The target, an XkdN-like protein from Lactobacillaceae: MADQVSIQDFIVKKENEKRELKFARFKSPFIVREITNDENEALQKSATKRVKNPKTGQLEPQVDQNLYVDLLLAKSVVQPDLQDAELQEAYGTMGDEAGTLRAMLKVSELNQITKTVTDFAGVTESVDSDVKAVKN

The starting design, a 93-residue minibinder: SYQRELYKRFFKFVLGLEGFSPEQVKKIKKVIKKARKKAGSKVEEAEKQFEENPTKNSLLRFIGKLAREKDPKIIEEAIKEVEEILKEEKENQ

Computed backbone of the complex, before any changes:
């Protein structure tokens, strides 16, 4: 009885995780959040283009991975507000949240945010990490 | 770059304002809806953000999205119409 799996074990509230990244060049921390599955599906759709298959001549969907990562980063950052018009004007990137982020950050800073955001998306990798931790 | 220069001039004009009257907000919402119909679903979120919180920033956010449209007439017409609305408040004072 005590060792039997209950459906109640799987009924939990889903909390959105947030993480702060403090970069010395900025007075306030960046804050990134976990995106939902629905949001991720929309980002993948936005980054998908129709590309002609040279063997069949048919248009096939292909995800532009660089665009997807840009959109994912822009969606994940909740501080600063990348849609803020004053911020975008300061970097000359009006209407472009992802471009604003890229214009704001050094390569090292962008790499840190990218790693943080991809760690959120690495729930499958977390399972692999749990296996390795058990072996140790 | 033409749309970028249009936006920069409009940005400076809007930042110099104290805010929008309720009548100006109502008229600006109509301009934004008209521009959204030309630009499509990609600007719907920015339209909604202005409708929910009509500030200088949310207006500039929406117009900034229009600067990404290939047809420069979309942002040109929107800026012209909004500027006409905002000049009405100045005349009423």
């Amino acid at each position: 009885m005590a060792d039997q799996v209950s459906i109640q074990d799987f009924i939990v509230k889903k909390e959105n995780e947030k993480r702060e990244l403090k970069f010395a060049r900025f007075k306030s921390p960046f804050i990134v959040r976990e995106i939902t599955n629905d949001e991720n599906e929309a980002l993948q759709k936005s980054a998908t283009k129709r590309v002609k298959n040279p063997k069949t001549g048919q248009l096939e969907p292909q995800v532009d991975q660089n665009l997807y990562v840009d959109l994912l980063l822009a969606k994940s950052v909740v501080q600063p507000d990348l849609q803020d018009a004053e911020l975008q004007e300061a970097y000359g990137t009006m209407g472009d949240e992802a471009g604003t982020l890229r214009a704001m950050l050094k390569v090292s800073e962008l790499n840190q945010i990218t790693k943080t955001v991809t760690d959120f998306a690495g729930v499958t990798e977390s399972v692999d990490s749990d296996v390795k931790a058990v072996k140790n | 770059s033409y749309q970028r220069e249009l936006y920069k001039r409009f940005f400076k004009f809007v930042l110099g304002l104290e805010g929008f009257s309720p009548e100006q907000v109502k008229k600006i919402k109509k301009v934004i809806k008209k521009a959204r119909k030309k630009a499509g679903s990609k600007v719907e979120e920015a339209e909604k953000q202005f409708e929910e919180n009509p500030t200088k920033n949310s207006l500039l956010r929406f117009i900034g999205k229009l600067a990404r449209e290939k047809d420069p007439k979309i942002i040109e017409e929107a800026i012209k119409e909004v500027e006409e609305i905002l000049k009405e408040e100045k005349e009423n004072q």

The site centred on target residues 83 to 97, a stretch of helix and loop rich in acidic side chains (D84, E86, E89, D96, E97), with nonpolar surface at A85 and M94. All structures and binding changes here were predicted by computation, and none was measured.

On the binder's helix 1, R4 and Y7 lay against target M94, and F11 covered target A85, E86 and E89. Binder Q49 on helix 3, and N57, R61, K65 and R68 on helix 4, supplied hydrogen bonds and salt bridges. Every mutation below was made in the binder.

Trial 1 was L15->M + R61->Y. L15, on helix 1, only grazed target E86, while R61 formed a salt bridge with target D81 and rested on target Q83, hydrogen-bonding to its backbone. Predicted binding with the pair improved, and this became the current lead. M15 settled against target E86, and Y61 lay across target Q83 and E97, hydrogen-bonding to the latter. The added packing may have outweighed the loss of the arginine's polar bonds and of a hydrogen bond from binder N57 to target D84, though neither mutation could be credited alone.

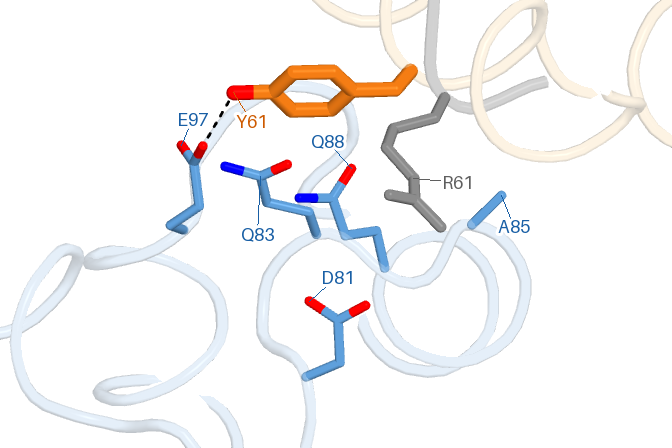
R61->Y beside target D81, Q83 and E97, with the old side chain gray, the new one orange and target residues blue. In every panel, a dashed line is a polar contact in that particular model; the text counts only contacts that most of the models share.

Trial 2 was G64->I + R68->K, both on helix 4. G64 brushed target M94 and G95, while R68 lay against target G95 and D96, pairing with the aspartate's charge. The model expected binding to fall sharply and could not place the binder reliably. A branched side chain replacing glycine may have crowded the target loop, but the two mutations were not separated.

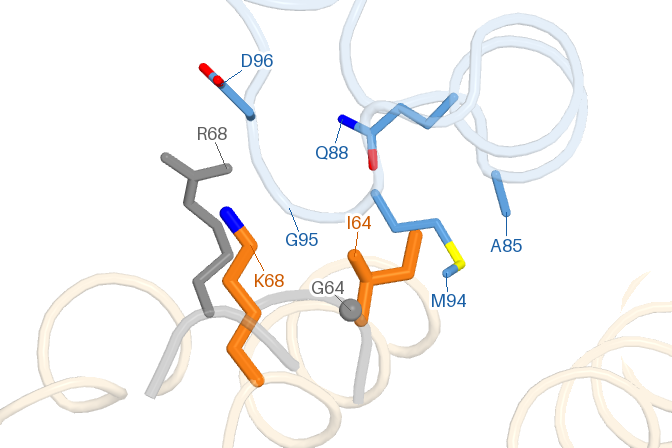
G64->I + R68->K near target M94, G95 and D96.

Trial 3, F11->A + R68->M, changed the ring covering target A85, E86 and E89 and the arginine paired with target D96. In the prediction, this mutant looked like a long step backward, with no dependable bound arrangement. Alanine offers little of the ring's surface and methionine has no charge, so either could have contributed.

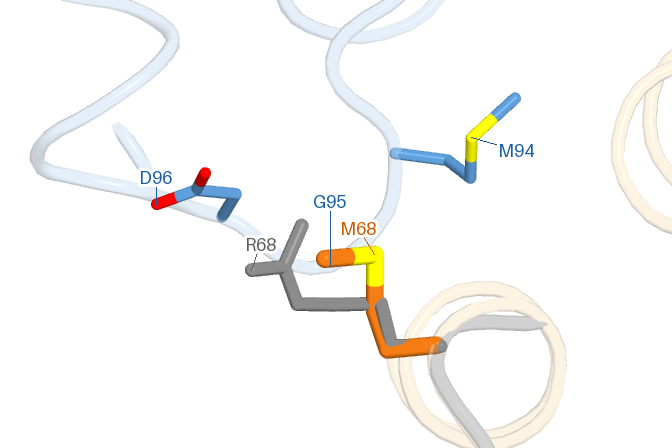
R68->M, overlaid on the earlier design's pose, with target M94, G95 and D96.

Trial 4 was L60->R, at a helix 4 leucine resting on target A85. The mutation greatly weakened predicted binding, and the binder's placement became uncertain. Leucine suits an alanine's methyl group, and a long, charged side chain probably fitted that nonpolar spot poorly, however acidic the surroundings.

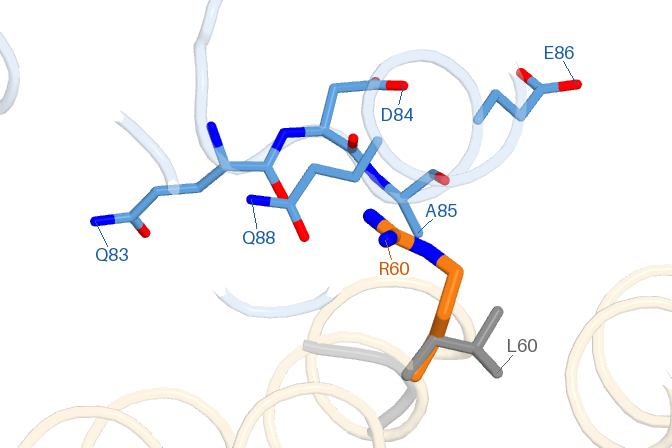
L60->R, overlaid on the earlier design's pose, with target D84, A85 and E86.

Trial 5, Y61->Q, replaced the tyrosine that touched target Q83 and hydrogen-bonded to target E97. With it in place, the binder was predicted to bind better, and it became the current lead, retaining M15. Q61 stayed against target Q83 and hydrogen-bonded to its backbone and to target Q88. Binder N57 also gained a bond to that backbone, and binder R4 reached target G92. Glutamine's amide both donates and accepts hydrogen bonds, and it plausibly matched this polar patch better than a bulky ring.

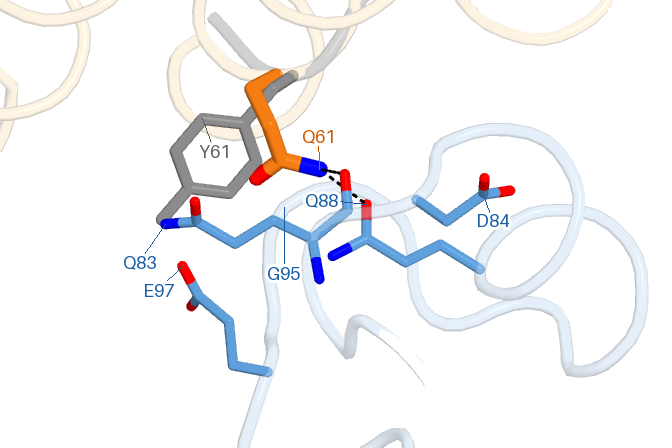
Y61->Q among target Q83, Q88 and E97.

Trial 6 was F11->R + R68->E. F11 still covered target A85, E86 and E89, while R68 held its salt bridge to target D96 and a hydrogen bond to target M94's backbone. Once these mutations were made, the binder was expected to grip far more loosely than the current lead. No trustworthy complex emerged. Glutamate may have been repelled by target D96, and arginine may have been a poor substitute for a flat, nonpolar ring.

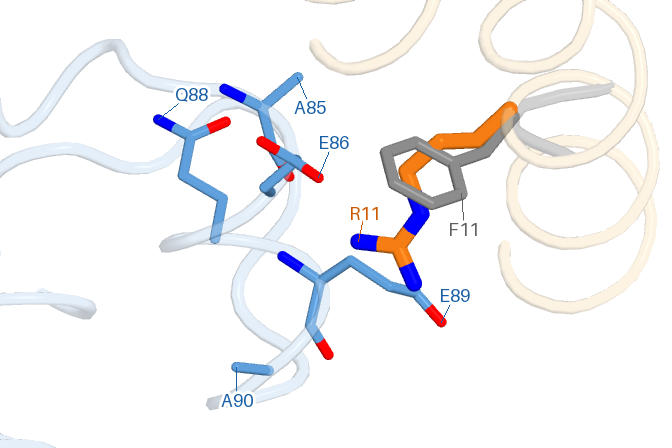
F11->R, overlaid on the earlier design's pose, with target A85, E86 and E89.

Trial 7, F11->Y + N57->D, added a hydroxyl to the ring over target A85 and changed the asparagine bonded to the backbones of target Q83 and A85. Computed binding worsened greatly, leaving no reliable contacts to inspect. Aspartate lacks asparagine's hydrogen-bond donor and brings negative charge to an acidic surface, a plausible cause, although the hydroxyl could also have mattered.

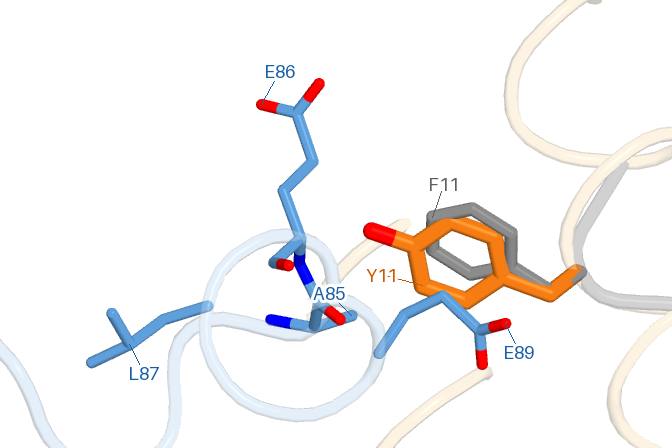
F11->Y, overlaid on the earlier design's pose, with target A85, E86 and E89.

Trial 8 was Q61->L + G64->L. Q61 hydrogen-bonded to target Q83 and Q88, and G64 skimmed target M94 and G95. The model expected a steep fall in binding and found no convincing placement. Leucine cannot make glutamine's side-chain hydrogen bonds and needs far more room than glycine, so both mutations were suspects.

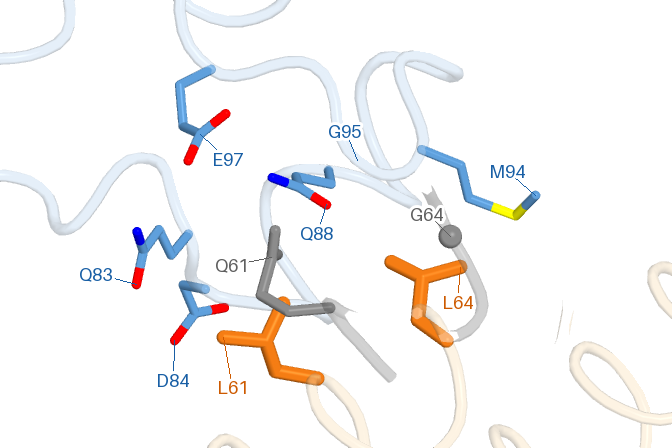
Q61->L + G64->L near target Q83, Q88, M94 and G95.

Trial 9, F11->T + Q49->H, altered the ring spanning target A85, E86 and E89 and the helix 3 glutamine bonded to target Q83. The modelled mutant looked like a major setback, with its position on the target unresolved. Threonine may have covered too little surface, or histidine may have missed the glutamine's hydrogen bond.

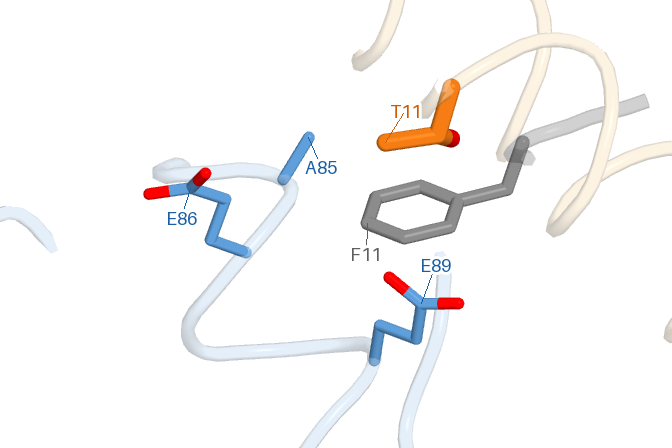
F11->T facing target A85, E86 and E89.

Trial 10 was K42->A, at a loop residue with no lasting contact with the target. It had essentially no effect on predicted binding and was not kept. Alanine made no regular contact either, which probably explained the indifference.

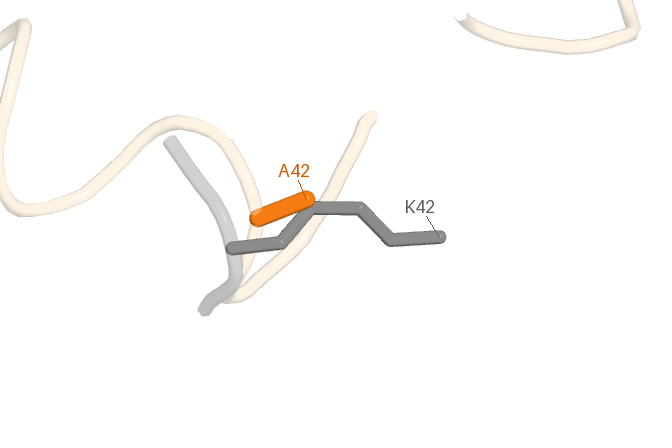
K42->A, with no target residue near enough to draw.

Trial 11, A67->L, enlarged a helix 4 residue lying against target M94. With leucine in place, the binder was predicted to bind worse. L67 still touched target M94, but binder R4 lost its contact with that methionine and binder R68 lost its hydrogen bond to the methionine's backbone. The extra bulk seemed to displace neighbouring interactions.

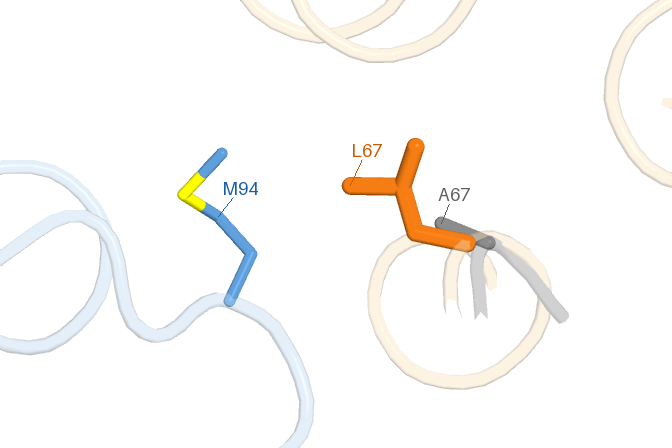
A67->L next to target M94.

Trial 12, E88->K, reversed a charge on the binder's helix 5, at a position that did not consistently touch the target. Afterward, the binder was expected to grip about as tightly as the current lead, which stayed unchanged. The lysine found no steady partner and was presumably too distant to benefit from the acidic site.

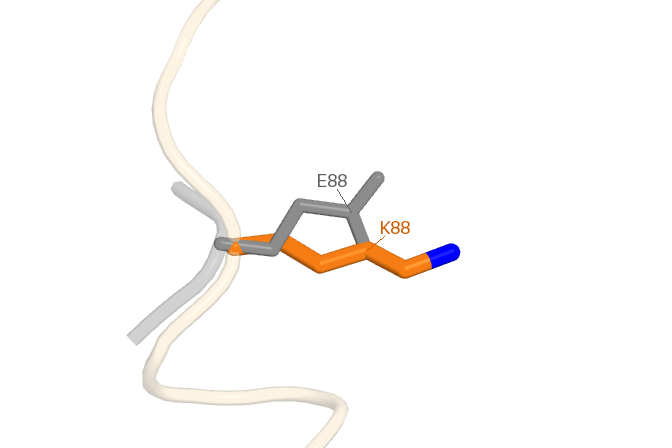
Binder mutation E88->K, with no target residue within drawing range.

Trial 13 was Q49->E + Q61->R. Both glutamines hydrogen-bonded to target Q83, and Q61 also to target Q88. Predicted binding with this pair worsened severely, and no bound geometry could be trusted. Arginine at 61 had made contacts in the starting design, which cast some suspicion on the new negative charge at 49, but giving up Q61 probably had its own cost.

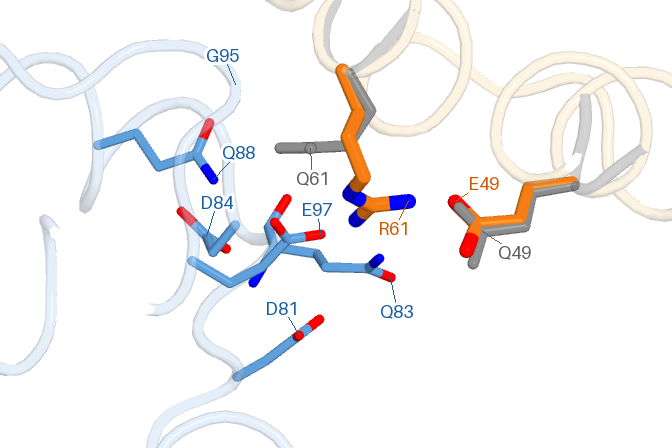
Q49->E + Q61->R, overlaid on the earlier design's pose, with target D81, Q83 and Q88.

Trial 14, G64->H, changed only the glycine lightly touching target M94 and G95. The model expected binding to drop steeply and could not settle on a complex. This single mutation suggested that a large side chain did not fit between helix 4 and the target loop, consistent with the earlier isoleucine and leucine variants.

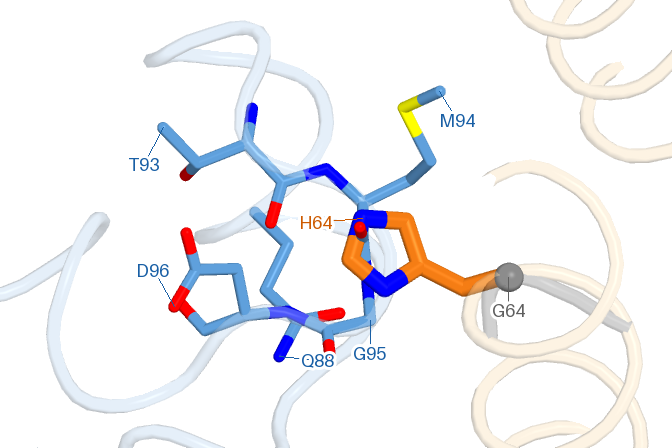
G64->H, overlaid on the earlier design's pose, with target Q88, M94 and G95.

Trial 15 was F11->H + N57->Y. F11 sat over target A85, E86 and E89, and N57 bonded to the target backbone at Q83 and A85. The mutant looked like a large step backward in the prediction and had no credible placement. Histidine's smaller, more polar ring or tyrosine's bulk could have been responsible.

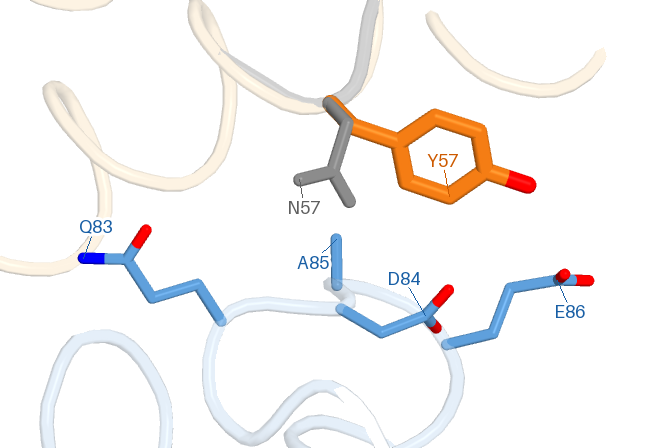
N57->Y, overlaid on the earlier design's pose, with target Q83, D84 and A85.

Trial 16 was K8->Y + Q49->Y. K8, on helix 1, just reached target E89, and Q49 hydrogen-bonded to target Q83. The pair weakened predicted binding. Y8 lay against target E89, and Y49 against target Q83 without the hydrogen bond. Binder Q61 traded its bond to target Q83's backbone for one to target E97, and binder R4 left target G92. The new aromatic contacts apparently did not repay these disturbances.

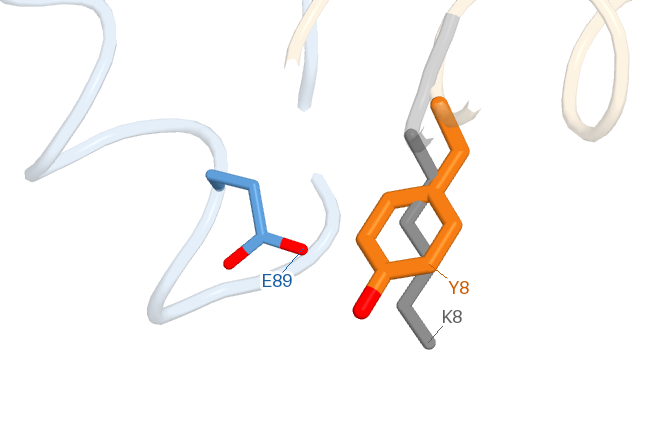
K8->Y beside target E89.

Trial 17 was G64->A + R68->K. G64 grazed target M94 and G95, while R68 bonded to target M94's backbone and paired with target D96. With both mutations in place, the binder was predicted to bind about the same, and neither was kept. A64 nestled against target M94, while K68 touched target G95 but made neither of the arginine's bonds. New packing may have offset that loss, or those bonds may have mattered little. This pointed toward isoleucine as the problem in trial 2, although the current lead had changed in between.

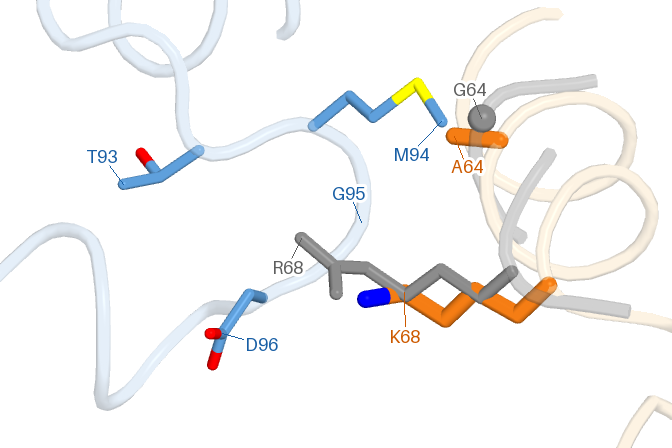
G64->A + R68->K near target M94, G95 and D96.

The best design overall came from trial 5, carried L15->M + R61->Q, and was predicted to bind far better than the start: SYQRELYKRFFKFVMGLEGFSPEQVKKIKKVIKKARKKAGSKVEEAEKQFEENPTKNSLLQFIGKLAREKDPKIIEEAIKEVEEILKEEKENQ

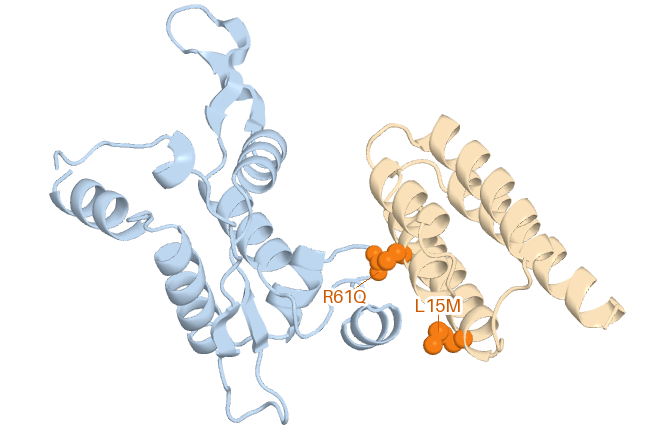
The whole final complex, with the target pale blue, the binder pale orange and the side chains that differ from the start as orange spheres.

The predictions favored nonpolar cover over target A85, E86 and E89, provided by binder F11, M15 and L60. Every replacement of F11 fared far worse, though always alongside another mutation. Around target Q83 and Q88, they favored neutral, hydrogen-bonding amides at binder positions 49, 57 and 61. Beside target M94, which binder R4 and Y7 also touched, they favored small residues: glycine, or perhaps alanine, at 64 and alanine at 67. Binder E45, K65 and R68 formed salt bridges with target K75, E97 and D96 respectively, although the last bridge appeared dispensable in one pairing. The clearest things to avoid were bulk at binder positions 64 and 67 and arginine at 60, with less direct evidence against acidic side chains at 49, 57 and 68.